Antibody Fv design against a bacterial DUF2442 protein

The target is a bacterial protein containing a DUF2442 domain, and the sequence used may cover only one domain of it. The site spans a short helical stretch and the neighbouring strands and loops.

Target sequence: MNSLLKTPWVQVVEVIPLSGLRLKVRLTNGQELTLNLEPLIESRDAYWRLRQERYFRQVSIDPIGGICWPEGEDLAPDGLERYVYQ

Starting design: VH: QVQLPESGPRLVKPSETLSLTCSVSGESISNDIYIWTWIRQHPGKGLEWIGNIFNSGNTDYSPSLKTRLTISIDTSKNQFYLRLNSATAADTAVYYCARRTTGFRPTLRSPETSVVWGQGTTVTVSS VL: DIVMTQSPLSLPVTPGEPASISCRSSQSLLQKNGYTYFDWYLQKPGQSPQLLIYLVSYRASGVPDRFSGSGSGTYFTLKISRVEAEDVGVYYCMQDTHDPPTFGQGTKVEIK

Co-folded model of the target and the binder:
């Protein structure tokens, strides 16, 4: 069973919310990224709570290394690079 | 060391505007990890959250105050402000500014919280 | 608005003995991510409030380990294992789980 686990994938180990719906993240591979999530959040109805900056700042890391918020919003840790540019 | 002195008139007449300034020293208010907050403490009663502002310009206001309330920020002066219109005796309180942060360095794999409070300034609303 | 109700409102203490303060919320503070944004503050005489405990049970920087927090849902407790003279002041619980943030009415701790 455990031998079927894939090579450890990249996980978020630190997340710091910034103004303007941005996150500073550090990954298990040593990368540090500053993410601009405003385009994603504004384009998705499911993310309506994240448009409230006080709520956005209650971001955390789930047990599998993804980014999550109190009411169940989440981002997978892979592919976060696509949010680095404005 | 970060300090958050509050300033403004100590006596405000009913129906006039209560205006306060929080002057941030020891750190730049342009640092965008912080939430800039106003809280007040009523005589013989507890604390009440008034509202906050972010460097984005976005604000959150207490529902009970929002029709009279404006919070603003001036990064060039390293200050943020409280304006509460149409003051009444119920607005008599000690007013605090505060700096809050979350999500910084979760070494225990949890969010962290820190808060720095100003010294407080007493405002009396009286004729 | 979520009402936070503290008990007791006045707590005379003897140094060296344990003390306990409770706080009850009018709604559950559980959230899907498993964190509860619930804090304890201490306001010592003549001072501004200071953060004591955050996220129910985490001590803020510089807070002695005689302070502990616990609870879940609607009921939360702050315990002081051995009260010291410097622990006098007004203790406030606060929730930031639901908008707006709200405080309890305070518990005044004083030496009897």
């Amino acid at each position: 069973m455990n031998s079927l686990l894939k090579t450890p994938w990249v996980q978020v180990v630190e997340v710091i919310p910034l103004s303007g719906l941005r996150l500073k993240v550090r990954l298990t591979n040593g990368q540090e990224l500053t993410l601009n999530l405003e385009p994603l959040i504004e384009s998705r109805d499911a993310y309506w709570r994240l448009r409230q900056e006080r709520y956005f700042r209650q971001v955390s890391i789930d047990p599998i290394g993804g980014i999550c918020w109190p009411e169940g919003e989440d981002l997978a840790p892979d592919g976060l690079e696509r949010y680095v540019y404005q | 060391q970060v300090q958050l002195p509050e300033s403004g008139p100590r006596l405000v007449k009913p129906s006039e505007t209560l205006s306060l300034t929080c002057s941030v020293s020891g750190e730049s208010i342009s640092n965008d990890i912080y939430i800039w907050t106003w809280i007040r403490q009523h005589p013989g009663k507890g604390l009440e959250w008034i509202g906050n502002i972010f460097n984005s310009g976005n604000t959150d206001y207490s529902p009970s105050l929002k029709t009279r309330l404006t919070i603003s920020i001036d990064t060039s002066k390293n200050q943020f402000y409280l304006r509460l219109n149409s003051a009444t005796a119920a607005d008599t309180a000690v007013y605090y500014c505060a700096r809050r942060t979350t999500g910084f360095r979760p070494t225990l794999r949890s969010p962290e919280t820190s808060v720095v409070w100003g010294q407080g300034t007493t405002v009396t609303v009286s004729s | 608005d979520i009402v936070m109700t503290q008990s007791p409102l006045s707590l005379p203490v003897t140094p060296g003995e344990p003390a306990s303060i409770s706080c009850r919320s009018s709604q559950s503070l559980l959230q899907k991510n498993g964190y509860t944004y619930f804090d304890w503050y201490l306001q010592k005489p003549g001072q501004s409030p200071q953060l004591l405990i955050y996220l129910v049970s985490y001590r803020a920087s510089g807070v002695p380990d005689r302070f502990s927090g616990s609870g879940s849902g609607t009921y939360f407790t702050l315990k002081i294992s051995r009260v010291e003279a410097e622990d006098v002041g007004v203790y406030y619980c606060m929730q930031d789980t639901h908008d707006p943030p709200t405080f309890g009415q305070g518990t005044k701790v004083e030496i009897k």

Numbering runs sequentially along each chain, without an antibody numbering scheme. Binder residues are marked VH or VL, and unmarked residues are the target's. All structures and binding effects here are computed, and however reasonable they look, none has been measured. Each mutant is made from and compared with the reference, the best design up to that point.

1. The mutant has serine in place of VH Ile35, tyrosine in place of VH Phe54 and serine in place of VH Thr102. All three old residues touch Arg57, and the phenylalanine also meets Glu53 and Arg54. Computed binding goes up, and this becomes the reference. VH Ser35 only grazes Arg57, VH Tyr54 lies against Glu53 and Arg57, and VH Ser102 keeps a hydrogen bond to the Arg57 backbone. New contacts from CDR-H2 to Ser19 and Arg54 may explain the gain, though no single swap can be credited.

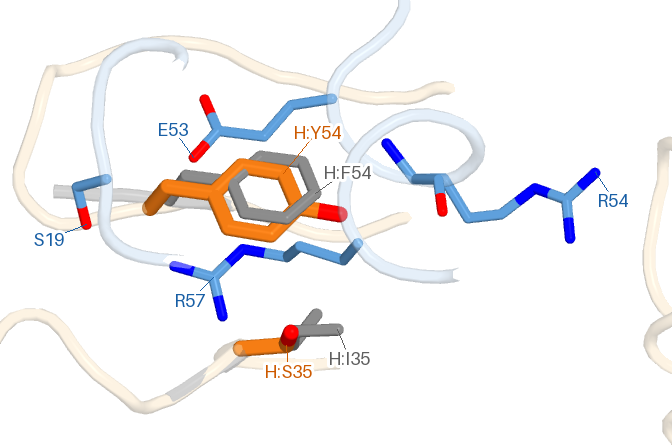
The swaps to VH Tyr54 and VH Ser35 near Ser19, Glu53, Arg54 and Arg57, with old side chains gray, new ones orange and target residues blue. Each close-up shows one of several predicted models, with close polar atoms joined by dashes; the text goes by what most predictions agree on, which may be fewer bonds.

2. Leucine goes in place of VH Ser35, which brushes Arg57, and glutamine in place of VH Asp60, which hydrogen bonds to the Arg54 backbone. Predicted affinity is far lower. The complex cannot be modelled reliably, so crowding or lost charge near the arginines is only a guess.

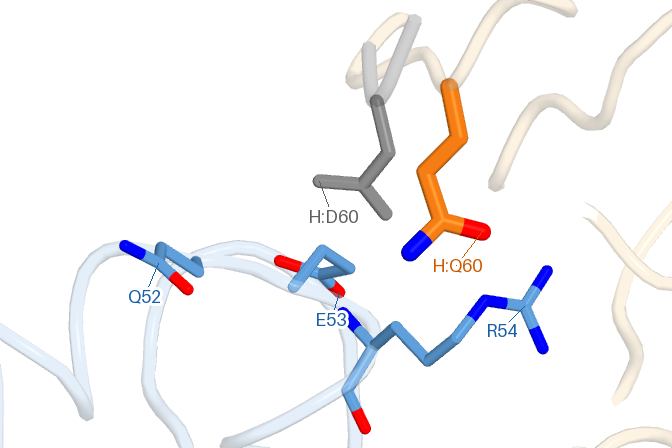
Glutamine in place of VH Asp60, with Gln52, Glu53 and Arg54.

3. This mutant carries leucine in place of VH Ser56, glycine in place of VH Asp60 and threonine in place of VL Asn33. The old residues hydrogen bond to Glu53, to Arg54, and to Ser60 and Pro70, respectively. The combination is predicted to weaken binding. The leucine rests on Ser19, the threonine on Trp69, and the glycine has no lasting contact. The lost hydrogen bonds are the likely cost.

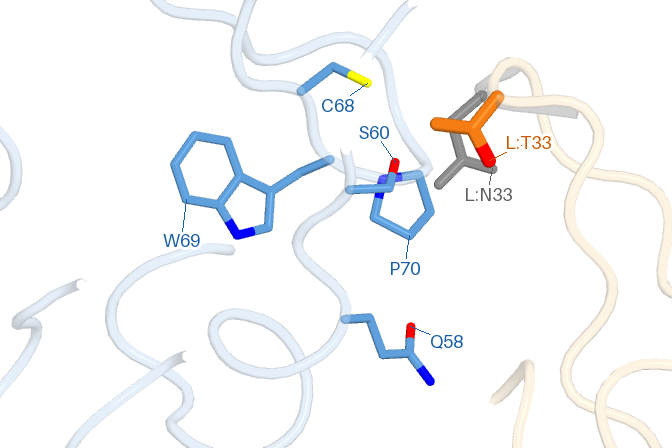
Threonine in place of VL Asn33, with Ser60, Trp69 and Pro70.

4. The swaps are arginine in place of VH Pro106, which touches Glu14, phenylalanine in place of VL Asn33, and serine in place of VL Tyr35. Both old VL residues contact Ser60. Computed binding is about the same, and the reference stays. The Ser60 contacts disappear, but the arginine reaches Val13 and Ile61 and the phenylalanine covers Pro70 and Gly72, so gains may offset losses.

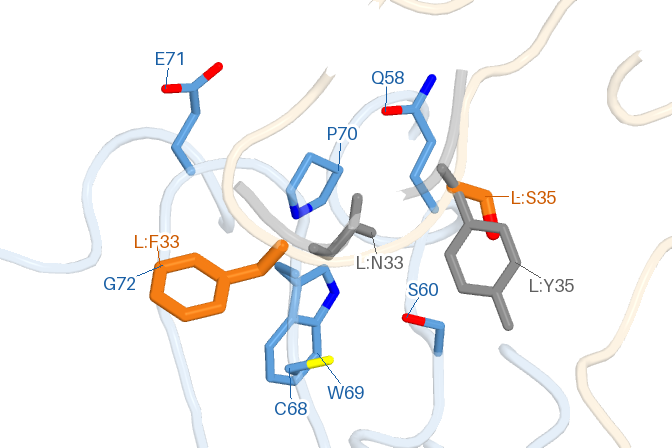
The swaps to VL Phe33 and VL Ser35, with Ser60, Pro70 and Gly72.

5. Phenylalanine goes in place of VH Asp32 and tyrosine in place of VL Asp96. The aspartates form salt bridges with Arg22 and Arg54, respectively. Computed binding goes down sharply, and no dependable binding mode emerges. Aromatic rings cannot replace that charge pairing and may be too bulky.

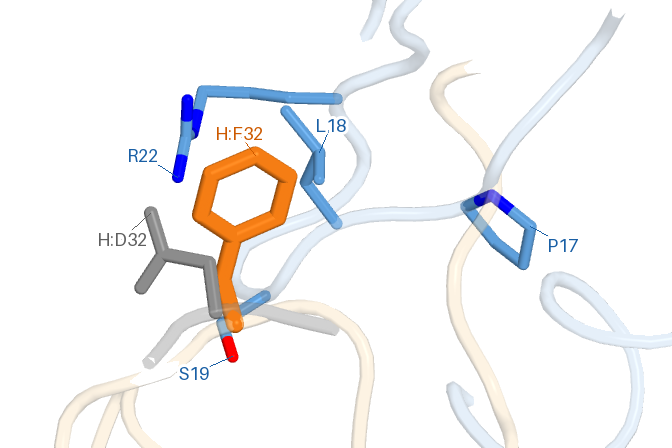
Phenylalanine in place of VH Asp32, overlaid on the reference pose, with Leu18, Ser19 and Arg22.

6. The only swap is alanine in place of VH Ser56, which touches Ser19 and hydrogen bonds to Glu53. Predicted affinity is lower. Alanine still reaches Ser19 but loses the Glu53 bond, suggesting that the hydroxyl is useful at this polar edge.

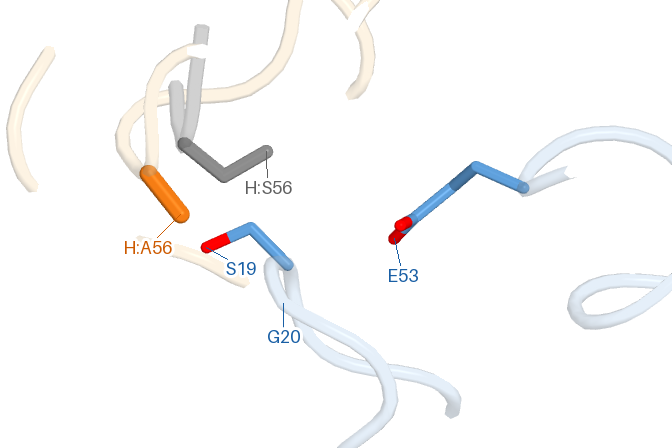
Alanine in place of VH Ser56, with Ser19, Gly20 and Glu53.

7. Next door, serine goes in place of VH Asn55, whose backbone hydrogen bonds to Ser19. The swap is predicted to strengthen binding and enters the reference. Serine keeps that bond and adds one from its side chain, probably because the short hydroxyl sits at a better distance than the amide.

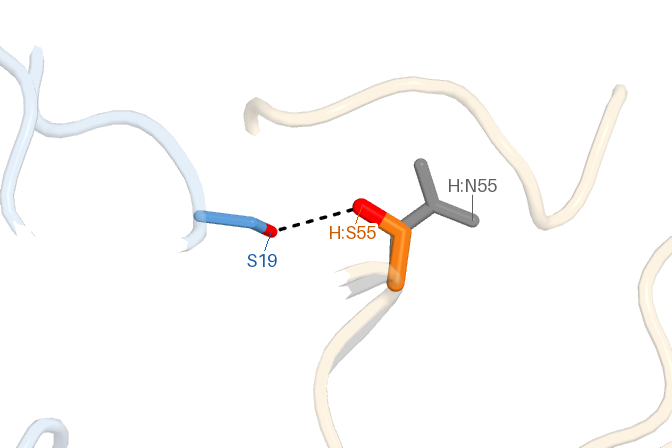
Serine in place of VH Asn55, with Ser19.

8. The mutant has glutamine in place of VH Tyr54, which lies against Glu53 and Arg57, and proline in place of VH Phe104, which covers Val15, Ser60 and Ile61. Predicted affinity is much lower, and the Fv cannot be placed with confidence. Both aromatic surfaces are gone, and proline lacks a backbone NH, which may cost the main-chain bond to Val15.

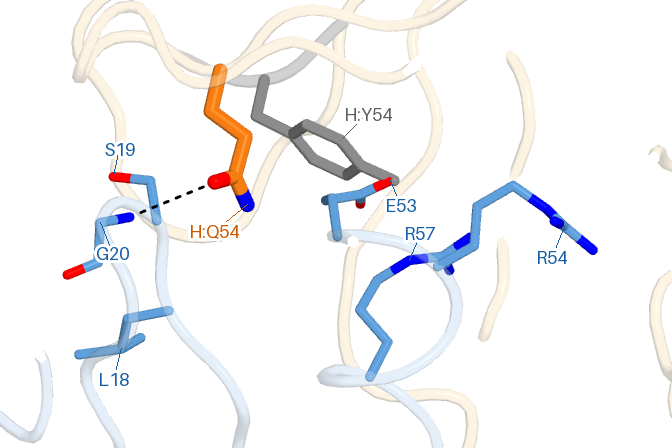
Glutamine in place of VH Tyr54, with Glu53, Arg54 and Arg57.

9. Alanine goes in place of VL Gln31, which touches Pro70 and hydrogen bonds to Glu71, and leucine in place of VL Thr97, which has no stable contact. Computed binding goes up, and both swaps are kept. Alanine stays on Pro70, and leucine lightly touches Pro70 and Glu71. Nonpolar company for the proline ring may outweigh the lost hydrogen bond.

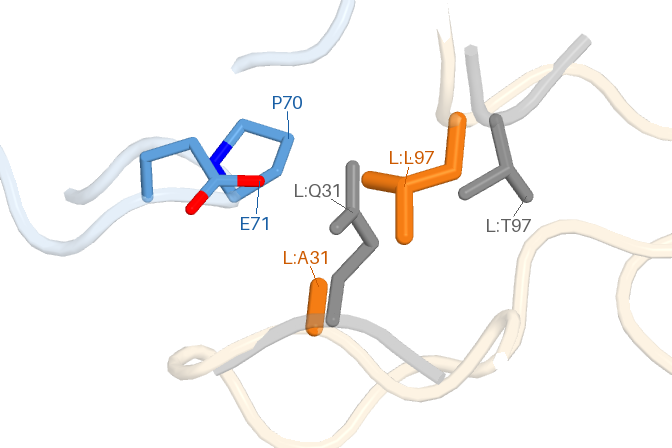
The swaps to VL Ala31 and VL Leu97, with Pro70 and Glu71.

10. The swaps are glycine in place of VH Asp32, the partner of Ser19 and Arg22, and valine in place of VL Asn33, which bonds to Ser60 and rests on Trp69 and Pro70. They are predicted to weaken binding greatly, leaving no trustworthy model of the complex. Suspicion falls on the lost aspartate, since VL Asn33 is replaced without such a drop in mutant 4.

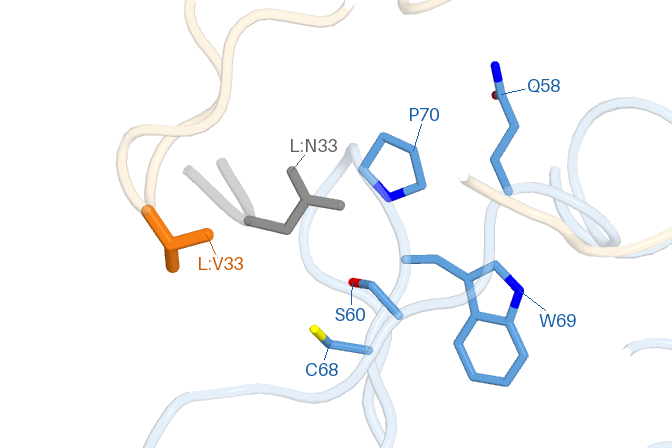
Valine in place of VL Asn33, overlaid on the reference pose, with Ser60, Trp69 and Pro70.

11. This mutant has proline in place of VH Asn58, phenylalanine in place of VL Tyr37 and leucine in place of VL Asp96. The asparagine bonds to Glu53, the tyrosine touches Gln58 and Pro70, and the aspartate pairs with Arg54. Computed binding goes down. Phenylalanine preserves the packing, but proline hardly reaches Glu53 and leucine bonds only through its backbone, so the lost polar side chains are the likelier cause.

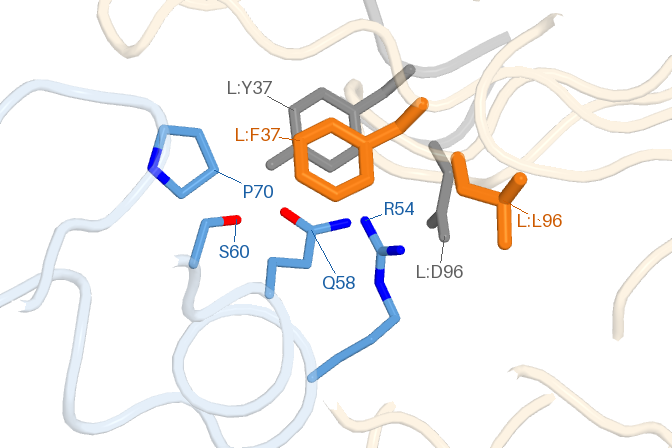
The swaps to VL Phe37 and VL Leu96, with Arg54, Gln58 and Pro70.

12. Valine goes in place of VH Ile33, which touches Ile16 and bonds to Arg57 through its backbone. Predicted affinity is essentially unchanged, and the swap is not kept. Valine retains the bond and trades Ile16 for Leu18, an apparently even exchange.

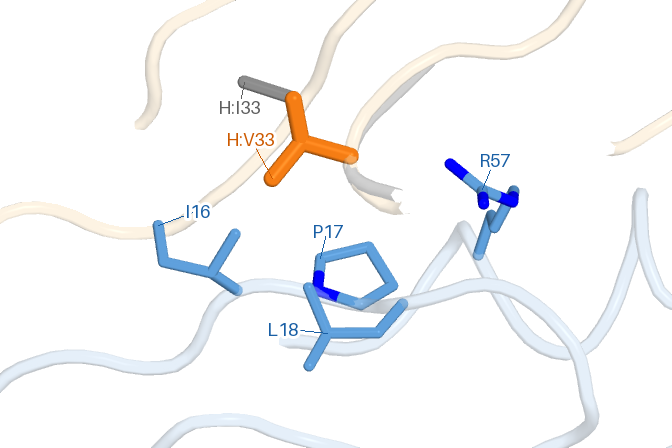
Valine in place of VH Ile33, with Ile16, Leu18 and Arg57.

13. The mutant carries glutamate in place of VH Arg100, arginine in place of VH Thr113 and asparagine in place of VL Tyr58. None of the old residues contacts the target consistently. Predicted affinity is higher, making this the reference. VH Glu100 forms a salt bridge with Arg54, and VH Asn52 gains a hydrogen bond to it. The charge reversal is a plausible but untested cause, since VH Arg113 puts positive charge near Arg54 and VL Asn58 stays clear of the target.

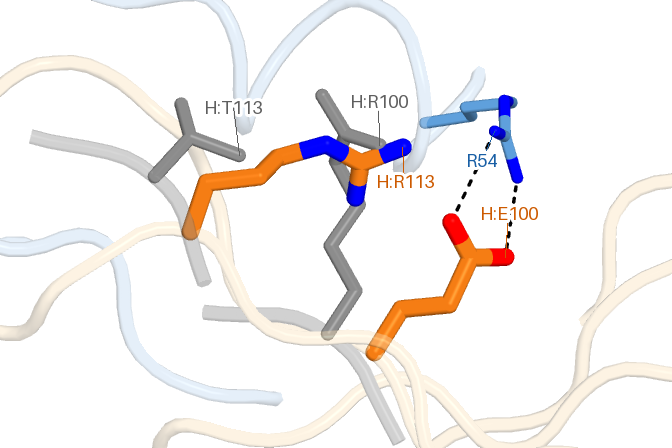
The swaps to VH Glu100 and VH Arg113, with Arg54.

14. Asparagine goes in place of VH Asp60, which touches Gln52 and bonds to the backbone of Glu53 and Arg54, and lysine in place of VL Tyr37, which rests on Gln58 and Pro70. Computed binding goes down steeply. The asparagine merely touches Arg54, and the lysine only Gln58. Lost bonds, lost ring packing and a more positive charge facing an arginine-bearing helix could all contribute.

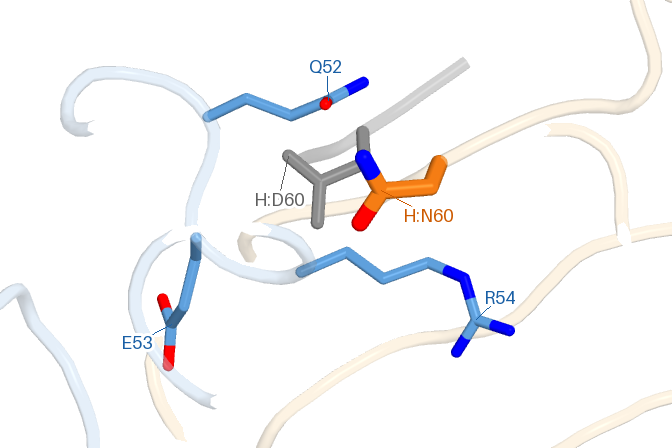
Asparagine in place of VH Asp60, with Gln52, Glu53 and Arg54.

15. Serine in place of VH Asp60 and leucine in place of VL Tyr37 revisit those contacts, along with valine in place of VH Ile33, which bonds to Arg57. Predicted affinity is far lower. Valine keeps its bond, but serine loses those to Glu53 and Arg54, and leucine misses Pro70. Valine alone is neutral in mutant 12, which points to the other swaps.

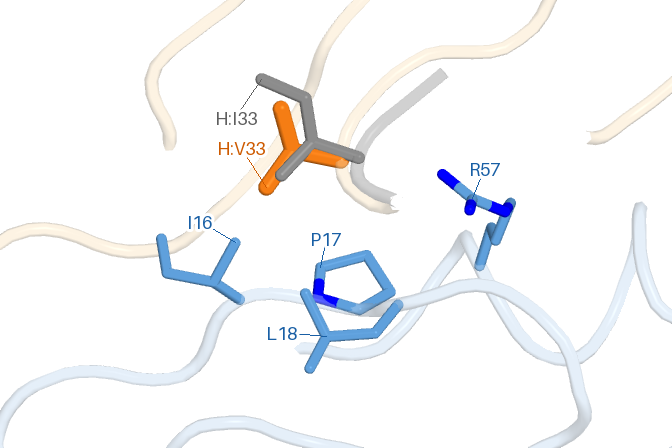
Valine in place of VH Ile33, with Ile16, Leu18 and Arg57.

16. The swaps are glutamine in place of VH Asp32, isoleucine in place of VH Asn58 and lysine in place of VH Phe104. The old residues engage Ser19 and Arg22, Glu53, and the Val15 and Ile61 patch, respectively. The set is predicted to weaken binding severely. Glutamine offers Arg22 only a neutral hydrogen bond and loses Ser19, isoleucine simply leans on Glu53, and lysine skims Val59 and Ser60. Each probably matches its surroundings less well.

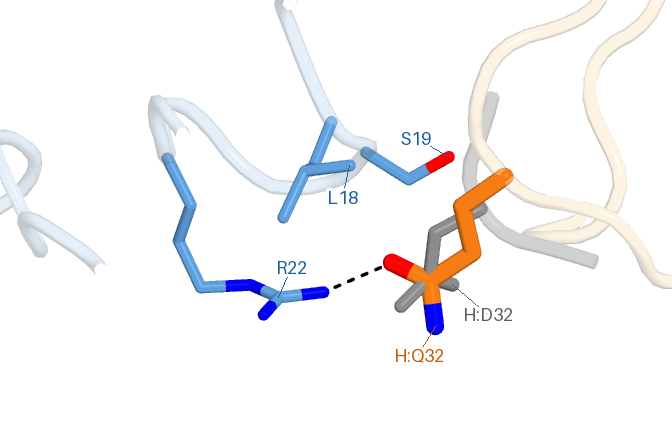
Glutamine in place of VH Asp32, with Leu18, Ser19 and Arg22.

17. Phenylalanine alone goes in place of VH Asn58, the hydrogen-bond partner of Glu53. Computed binding goes down. The ring lies against Leu21 and Glu53, but that packing apparently does not make up for a donor to the carboxylate.

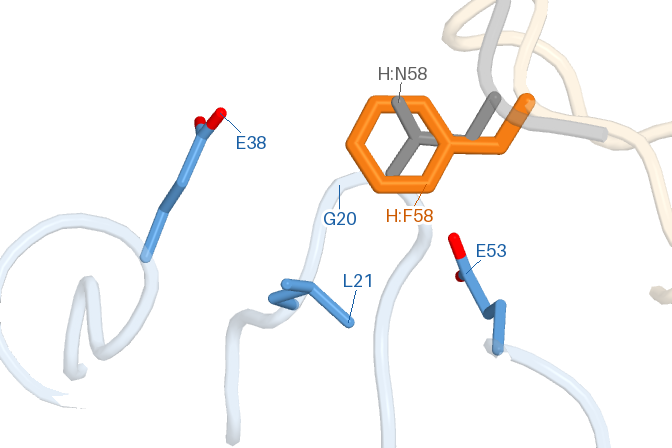
Phenylalanine in place of VH Asn58, with Leu21 and Glu53.

18. Asparagine goes in place of VL Asp96, which pairs with Arg54 and bonds to Gln58 through its backbone. Predicted affinity holds about level, and the reference stays. Asparagine hydrogen bonds to both residues, while the salt bridge from VH Glu100 to Arg54 gives way to one from VL Asp99. Arg54 seems able to switch among nearby acids.

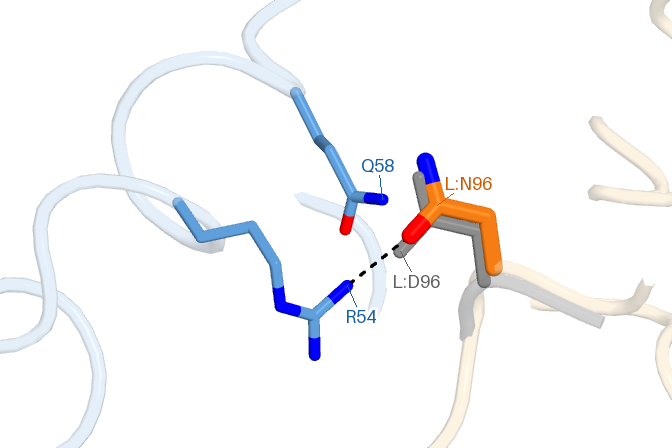
Asparagine in place of VL Asp96, with Arg54 and Gln58.

The best design is mutant 13, which also carries the swaps of mutants 1, 7 and 9. Its predicted affinity is far higher than at the start, and its interface is modelled with confidence.

Final design: VH: QVQLPESGPRLVKPSETLSLTCSVSGESISNDIYSWTWIRQHPGKGLEWIGNIYSSGNTDYSPSLKTRLTISIDTSKNQFYLRLNSATAADTAVYYCARETSGFRPTLRSPERSVVWGQGTTVTVSS VL: DIVMTQSPLSLPVTPGEPASISCRSSQSLLAKNGYTYFDWYLQKPGQSPQLLIYLVSNRASGVPDRFSGSGSGTYFTLKISRVEAEDVGVYYCMQDLHDPPTFGQGTKVEIK

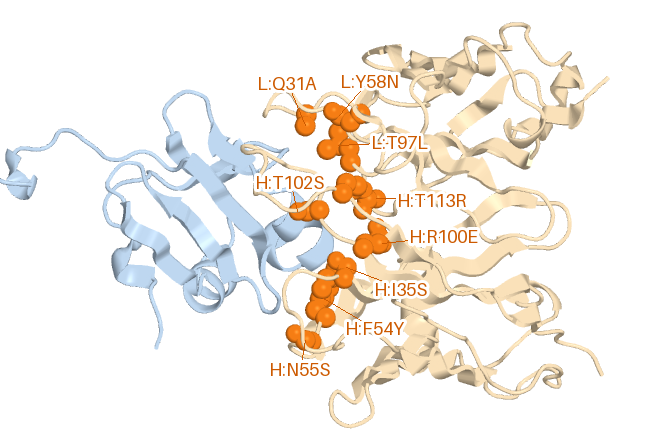
The whole final complex, with the target pale blue, the binder pale orange and side chains that differ from the start as orange spheres.

The predictions favor acidic and polar groups facing the target's arginines. VH Asp32 serves Arg22 and Ser19, VH Asp60 bonds to the backbone at Glu53 and Arg54, and VH Glu100 and VL Asp96 pair with Arg54, though the latter tolerates asparagine. Single swaps support serine at VH 55 and 56, beside Ser19, and asparagine at VH 58 for Glu53. Evidence from combined swaps favors aromatic rings at VH 54 against Arg57, VH 104 over Val15 and Ile61, and VL 37 against Gln58 and Pro70, with nonpolar side chains at VL 31 and 97 around that proline.

The main things to avoid are nonpolar replacements at VH 56 and 58, removing those rings, and replacing VH Asp32 or VH Asp60. Every mutant lacking either aspartate has lower predicted affinity, although each also carries other swaps.